Antibody mutations against a DUF7606 domain-containing protein

The target was a DUF7606 domain-containing protein from Gammaproteobacteria.

Target sequence: MDESTVVRKAVNYNCGHGQRLKVTYGFNKQGLPTYAQAYLSGKTRFMPINLYLSDMVGTTFGDDNNFSLHTAGITSKKYRADIQVQSPSSEIIYKSCSAR

Starting antibody Fv, with heavy chain (HC) and light chain (LC) each numbered sequentially: VH: EVQLQQSGTVLARPGTSVKMSCKASGYNFLMSRIHWVKQRPGQGLEWIGSINPLKGRANYKQKFKGKAKLTAVTSASTAYMEVNSLTNEDSAVYYCTRIDLEELRAYWGQGTLVTVSA VL: DIQMTQTTSSLSASLGDRVTIGCRASQDNFIPVNWYQQKPDGAVRLLIYYDDELASGVPSRFSGSGSGTHFSLTISNLEQEDIGTYFCHQSRIYSWTFGSGTKLEIK

In silico complex, binder last:
Amino acid sequence: MDESTVVRKAVNYNCGHGQRLKVTYGFNKQGLPTYAQAYLSGKTRFMPINLYLSDMVGTTFGDDNNFSLHTAGITSKKYRADIQVQSPSSEIIYKSCSAR
Amino acid sequence: EVQLQQSGTVLARPGTSVKMSCKASGYNFLMSRIHWVKQRPGQGLEWIGSINPLKGRANYKQKFKGKAKLTAVTSASTAYMEVNSLTNEDSAVYYCTRIDLEELRAYWGQGTLVTVSA
Amino acid sequence: DIQMTQTTSSLSASLGDRVTIGCRASQDNFIPVNWYQQKPDGAVRLLIYYDDELASGVPSRFSGSGSGTHFSLTISNLEQEDIGTYFCHQSRIYSWTFGSGTKLEIK
């Protein structure tokens, strides 16, 4: 997973309820996403690409038992779509997040 | 040979419900969300919602919340959609579809025609 | 909420022509545009994803382009099998939106 990443892109978000979030995305040499990383609930969380829940039109990082980040089909060329972040209990903890 | 095989044509009365199926084969049913799309005669494609078959969690377009119910039975590799309180506006072809990241293509069922008439 | 507009509802062209179908998103939301083809018999397939990438098995005469809120699908060297209706599409956190569709006929 980490060995395939060749570039990193960071995005700052304004979210609902006045929240802010910074996410770092990894991409491989084909421009496809490999991970997302963000400071969530007091700790930096690493969320690998979920090939199970992702497709060409929707990207999910993490999984149902951990923090997860949900967005559109992103690539290294276009990665600033809105996101939603869920806790390990599947509670939405960041919603309506738009890139600044 | 991935296939999404949908149930047959339904002739229904107003005020009743219909439950239609989408049987998946040729891939791991738990690997993809199943999306449902409505198409009224002579009109375009309208997204209804999707279901994550692993958790059984569905997401709906606002207008279909309470109108459509999406479920999945993993042991049968089958997704279902139930549409309640049928009216003439529900007469349409209903498709199920999935997108395969490994194959880089979409798979669509053949459609289920629902006709609601008095 | 996203609206996708295809102002041309139908289009007629000759074999061998180059045809461009437009699509406008109601806002620049940084979501890639995808394109679907529906054949006259109702069969649907994905043609383009990530704005300009060809789906598996799609002929190279299909191409996608665009940025911001304006997107297009181009078919070069039009063939008889290209008859059908073309829909642009975006997915926002698994919530899909289709354009109204452009019907393509061969004269």

The structures were modeled, so every effect on binding described here is a prediction, not a measurement.

1. The LC I93K candidate was expected to be a much weaker binder than the starting design, which remained the running best. In CDR-L3, Ile93 had packed against target His70, Ile83 and Gln84. With lysine, the complex could not be modeled reliably. A flexible, charged side chain probably suited this patch of strand less well than a compact hydrophobic one.

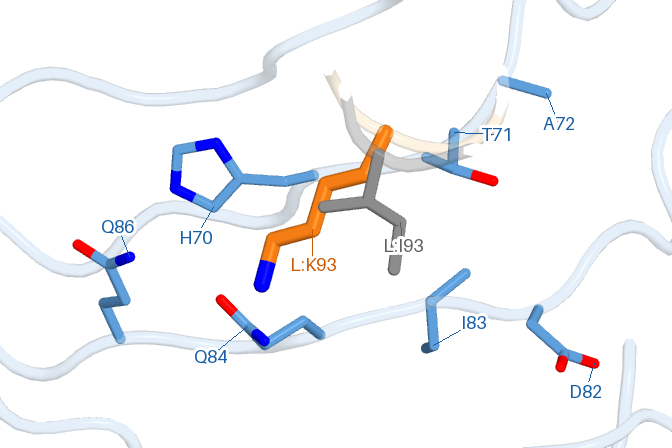
LC I93K overlaid on the earlier pose near target His70, Ile83 and Gln84, with the old side chain gray, the new one orange and target residues blue. Dashes in these pictures mark polar contacts in a single prediction; the text counts only contacts that most of the models share.

2. HC R105G, in CDR-H3, also gave a much weaker expected binder and was dropped. Arg105 had only grazed target Met56, yet the glycine candidate had no dependable binding position. So slight a contact did not explain the loss, although glycine may have loosened the loop.

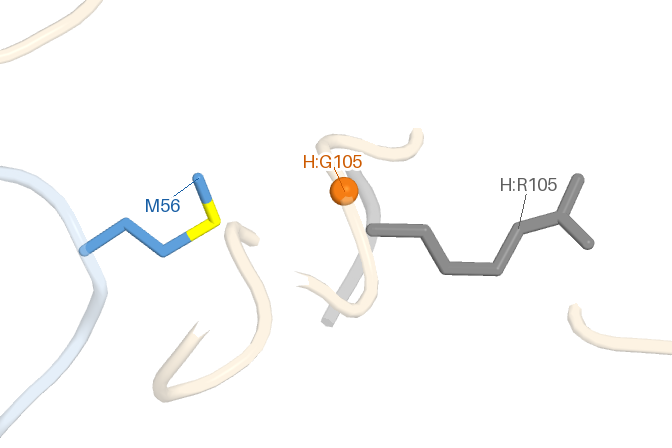
HC R105G beside target Met56.

3. With HC L104I, the antibody was expected to be a much weaker binder. Leu104 of CDR-H3 had rested against target Met56, whereas its isomer left the docking uncertain. Isoleucine is similarly hydrophobic but branches closer to the backbone, which suggested that shape mattered here. Leucine stayed.

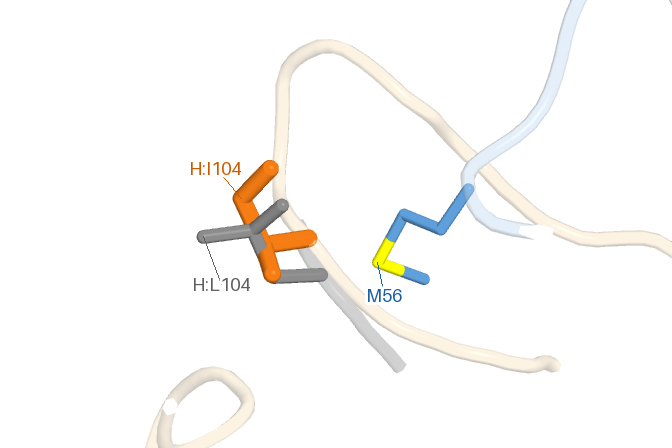
HC L104I next to target Met56.

4. HC I99A was expected to make a much weaker binder and was set aside. From CDR-H3, Ile99 had covered target Asp55, Met56 and Val57. No trustworthy complex emerged with alanine, whose lone methyl group was probably too small to fill the space against this target loop.

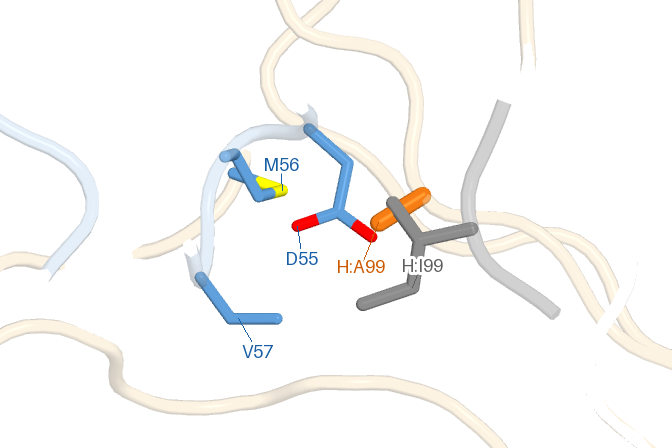
HC I99A with target Asp55, Met56 and Val57.

5. The framework mutation LC Y49V likewise produced a much weaker expected binder. Tyr49 had lain against target Met56, and the valine candidate could not be placed with confidence. Aromatic rings pack favorably with methionine, and a short valine may have failed to reach it. The starting design remained the running best.

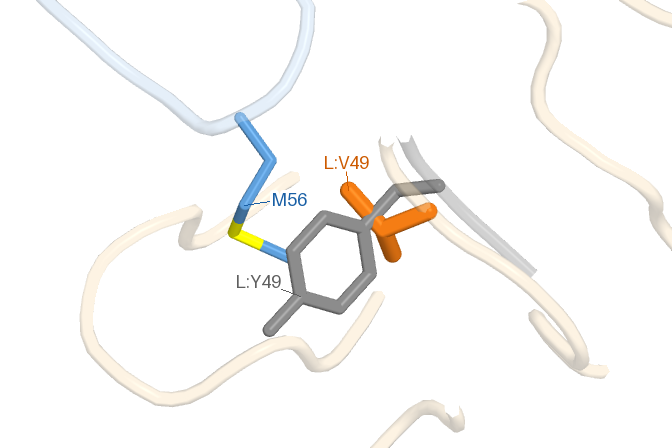
LC Y49V superimposed on the earlier pose at target Met56.

6. HC L54Y was expected to be a stronger binder and became the running best. In CDR-H2, Leu54 had brushed target Tyr52 and Asp64, while the new tyrosine brushed target Asp64 and Asn65. A ring bearing a hydroxyl may have suited these polar neighbors, but such marginal contacts did not establish a cause.

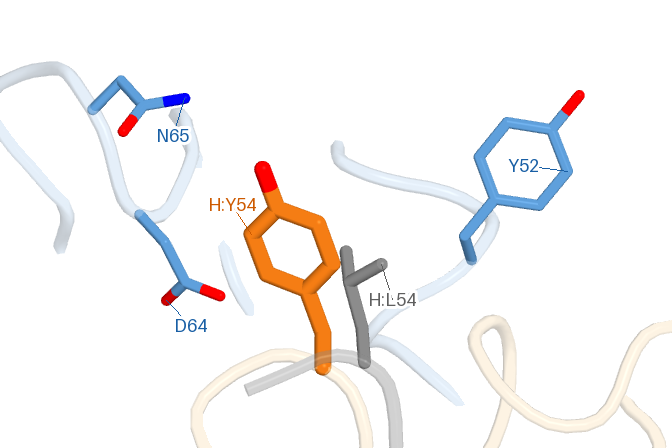
HC L54Y among target Tyr52, Asp64 and Asn65.

7. Relative to that design, LC F30I was expected to be a much weaker binder, so it was discarded. Phe30 of CDR-L1 had packed on target Arg80 and Ala81, but isoleucine yielded no reliable complex. Hydrophobicity alone seemed insufficient, and branching near the backbone may have fitted this site poorly.

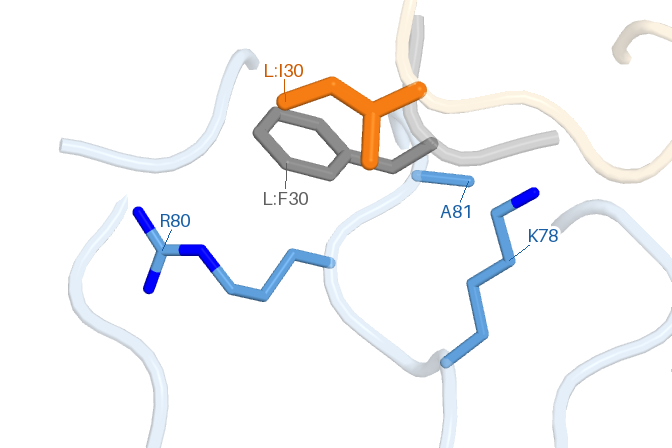
LC F30I overlaid on the earlier pose near target Lys78, Arg80 and Ala81.

8. LC P32F, also in CDR-L1, gave a stronger expected binder and joined HC L54Y in the running best. Pro32 had packed only on target Gly73, whereas phenylalanine extended across Gly73, Ile74, Thr75 and Lys78. This broader coverage apparently outweighed losses elsewhere: LC Tyr50 no longer packed on target Leu32 and Gly73, nor LC Ile93 on target Gln84.

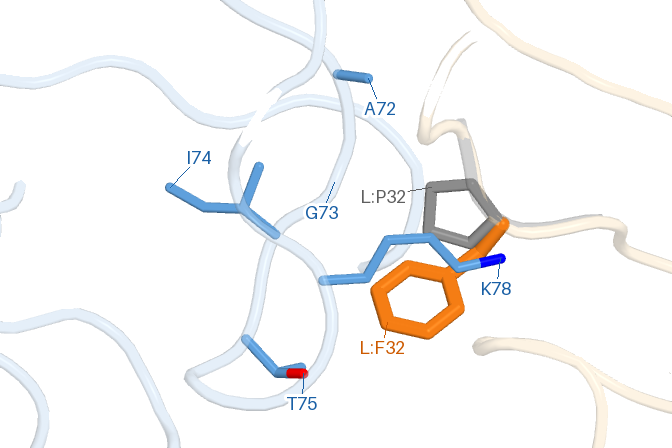
LC P32F alongside target Gly73, Ile74, Thr75 and Lys78.

9. A much weaker binder was expected from LC Y50L, which was not kept. Tyr50 in CDR-L2 had spanned target Met56 and Thr75, linking two target loops. With leucine, the antibody's placement became uncertain, perhaps because the shorter, nonaromatic side chain could not bridge the same gap.

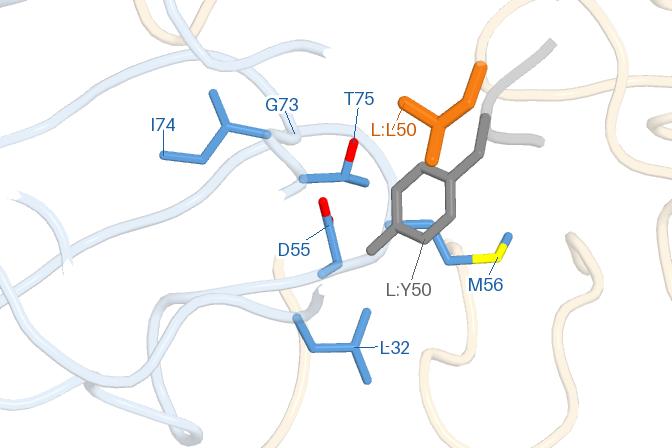
LC Y50L with nearby target residues, including Met56 and Thr75.

10. The LC I31V candidate was expected to be a comparable binder, leaving the running best unchanged. Valine preserved the packing of this CDR-L1 position on target Ala72, and LC Ile93 gained contacts with target Asp82 and Gln84. The extra carbon of isoleucine thus appeared dispensable.

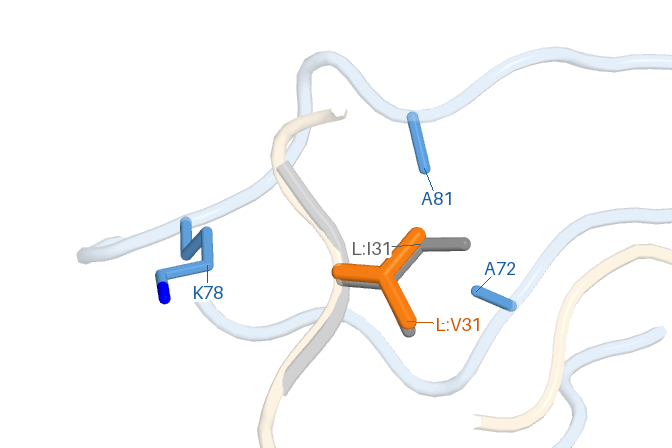
LC I31V near target Ala72, Lys78 and Ala81.

11. LC F32G was expected to be a much weaker binder. It removed the CDR-L1 ring that had covered target Gly73, Ile74, Thr75 and Lys78, and no convincing bound arrangement remained. The order of phenylalanine over proline over glycine suggested that this position rewarded nonpolar surface, although added loop flexibility could also have hurt. Phenylalanine was retained.

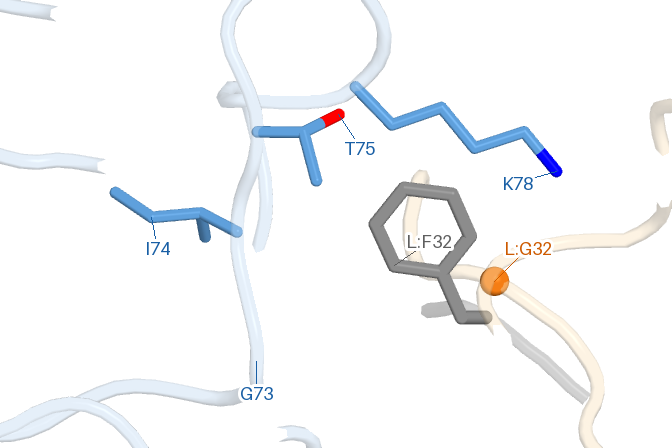
LC F32G with target Gly73, Ile74, Thr75 and Lys78.

12. HC S32G, in CDR-H1, yielded a stronger expected binder and was added to the running best. Ser32 had scarcely reached target Tyr52, but glycine formed a backbone-to-backbone hydrogen bond with it. HC Asn52 also bonded to that residue's backbone, while HC Leu30 gained packing on target Tyr52 and HC Met31 on target Leu51. Removing the side chain probably allowed a closer approach. In exchange, HC Tyr54, Ile99 and Leu101 lost packing on target Asp64, Asp55 and Ser54, respectively.

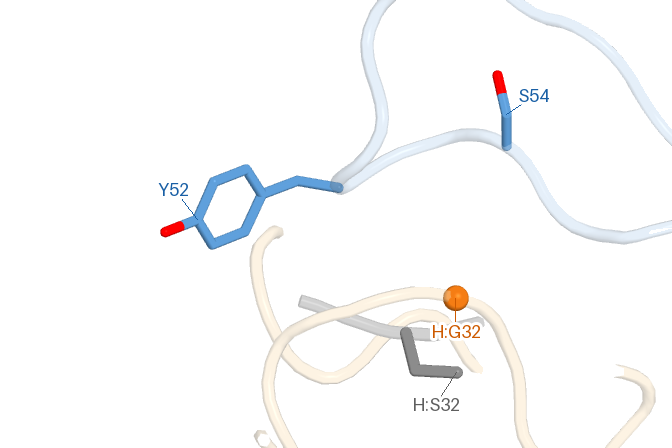
HC S32G near target Tyr52 and Ser54.

13. Against this new running best, HC I99R was expected to be a weaker binder and was dropped. Arginine still packed on target Met56 and Val57 but lacked the hydrogen bond between the Ile99 and Met56 backbones. LC Tyr50 also lost its bond to the target Met56 backbone, and HC Lys55 its packing on target Leu53. Arginine's long carbon chain may have replaced some of the bulk that alanine could not, while disturbing the close fit.

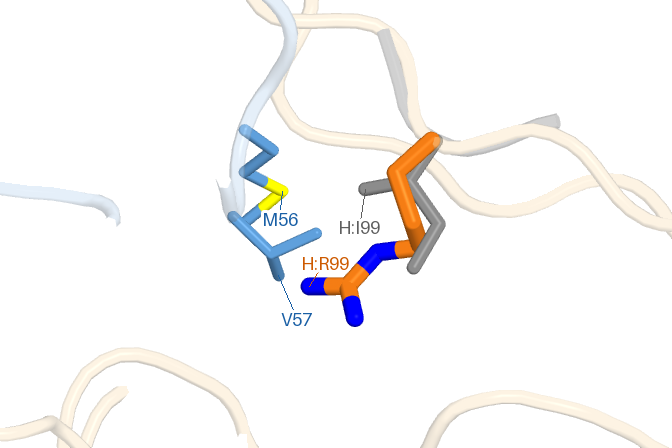
HC I99R beside target Met56 and Val57.

14. LC F30N was expected to be about as strong a binder as the running best and was not adopted. Like phenylalanine, asparagine packed on target Arg80, and it added a hydrogen bond to that residue's backbone. LC Arg92, however, lost its salt bridge with target Asp82. A ring therefore seemed unnecessary here; unlike the isoleucine tried on an earlier design, both tolerated residues were unbranched at the beta carbon.

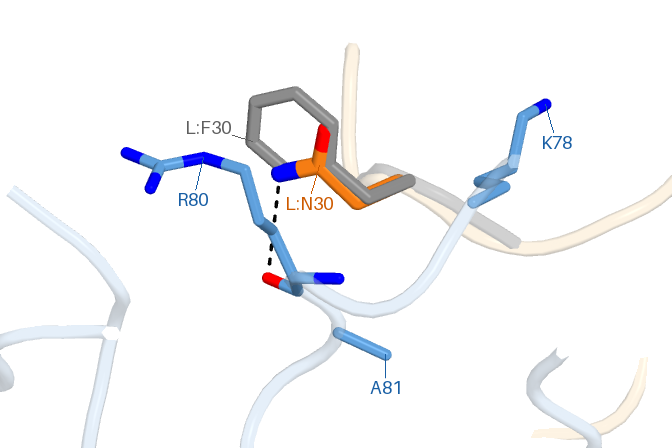
LC F30N near target Lys78, Arg80 and Ala81.

15. With LC S91I in CDR-L3, a much weaker binder was expected. Ser91 had both packed on target Val57 and hydrogen-bonded to its backbone, whereas isoleucine kept only the packing. A new salt bridge between HC Arg33 and target Asp55 did not make up the difference. The site probably needed a small hydrogen-bonding side chain, and serine stayed.

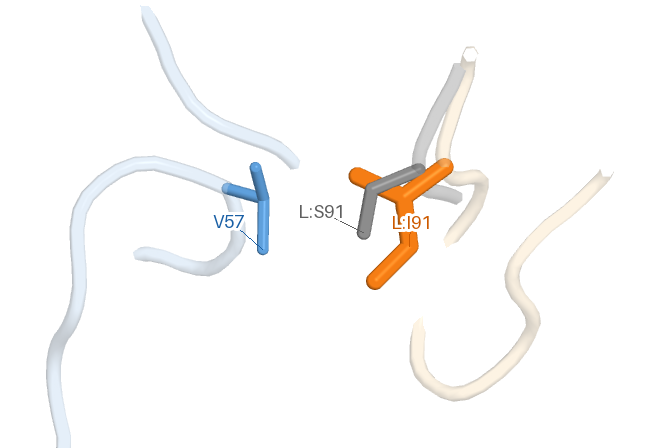
LC S91I at target Val57.

16. HC E102P, in CDR-H3, was expected to be neither a stronger nor a weaker binder, and glutamate was retained. Proline kept the packing on target Met1 but gave up the hydrogen bond to its backbone, and HC Leu101 lost contact with the same residue. These interactions with the target's N terminus apparently contributed little.

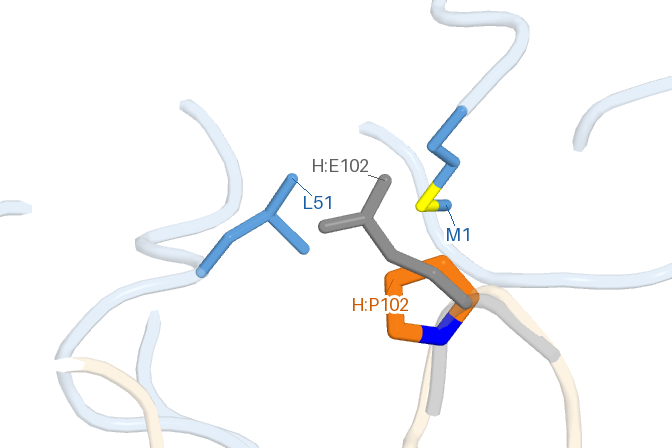
HC E102P near target Met1 and Leu51.

17. The LC Y49H candidate was expected to be a much weaker binder and was set aside, although histidine still packed on target Met56 from the framework. HC Ile99 lost its backbone bond to that methionine, HC Leu101 its packing on target Met1, and HC Lys55 its packing on target Leu53. HC Asn52 picked up the Leu53 contact, and the LC Ile31 backbone bonded to target Lys78. Together with the valine result, this suggested that Met56 required the fuller ring of tyrosine.

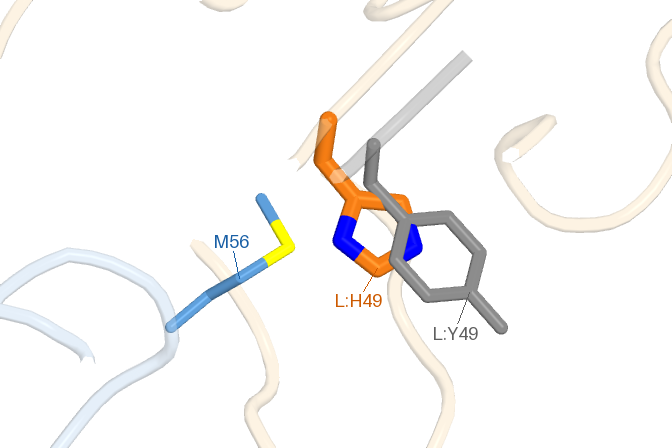
LC Y49H beside target Met56.

18. LC R92G gave an expected binder of similar strength and was not carried forward. The salt bridge from this CDR-L3 position to target Asp82 vanished, and glycine made no lasting contact. LC Tyr94 lost its interactions with target His70, and HC Lys55 its packing on target Leu53. Meanwhile, HC Arg33 packed on target Ser54, formed a salt bridge with Asp55 and bonded to the Gly58 backbone. These gains may have offset the losses.

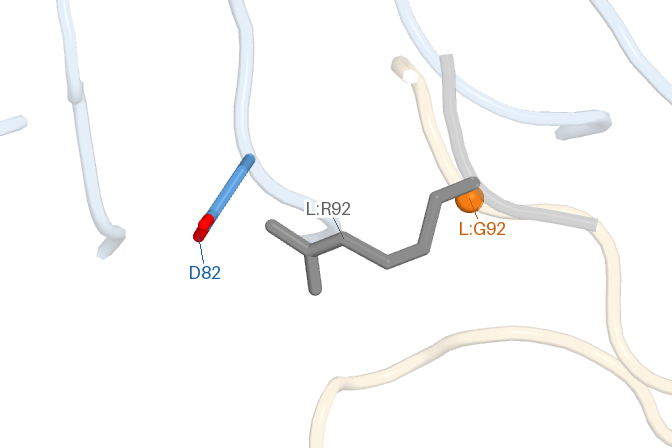
LC R92G near target Asp82.

The best design overall was candidate 12, which combined HC L54Y, LC P32F and HC S32G. Its interface was modeled with confidence, and it was expected to be a much stronger binder than the starting antibody.

Final sequences: VH: EVQLQQSGTVLARPGTSVKMSCKASGYNFLMGRIHWVKQRPGQGLEWIGSINPYKGRANYKQKFKGKAKLTAVTSASTAYMEVNSLTNEDSAVYYCTRIDLEELRAYWGQGTLVTVSA VL: DIQMTQTTSSLSASLGDRVTIGCRASQDNFIFVNWYQQKPDGAVRLLIYYDDELASGVPSRFSGSGSGTHFSLTISNLEQEDIGTYFCHQSRIYSWTFGSGTKLEIK

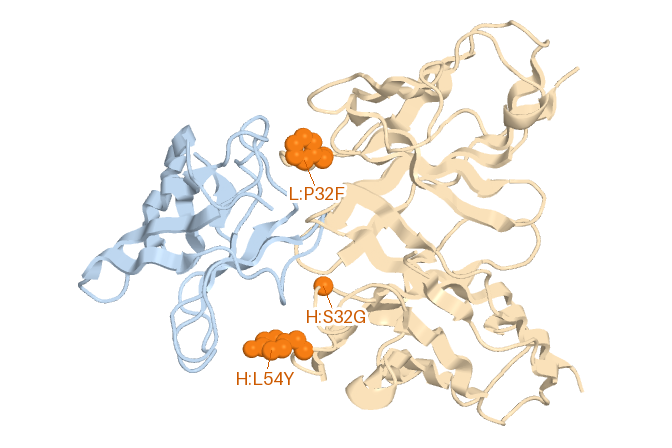
The whole final complex, with the target pale blue, the binder pale orange and side chains that differ from the start shown as orange spheres.

The predictions favored, above all, a close fit around target Met56 and Val57. This meant isoleucine at HC 99, leucine at HC 104, tyrosines at LC 49 and LC 50, and a small hydrogen-bonding serine at LC 91. Around that center, they favored a broad ring at LC 32 against target Gly73, Ile74, Thr75 and Lys78, and hydrophobic isoleucine at LC 93 against target His70 and Ile83. Near target Tyr52, they preferred glycine at HC 32, allowing a backbone hydrogen bond, and tyrosine at HC 54.

The models were more tolerant at LC 31, LC 92 and HC 102, and accepted either phenylalanine or asparagine at LC 30. They disfavored smaller or reshaped side chains around target Met56, positive charge at HC 99 or LC 93, isoleucine at LC 30 or LC 91, and glycine at LC 32 or HC 105.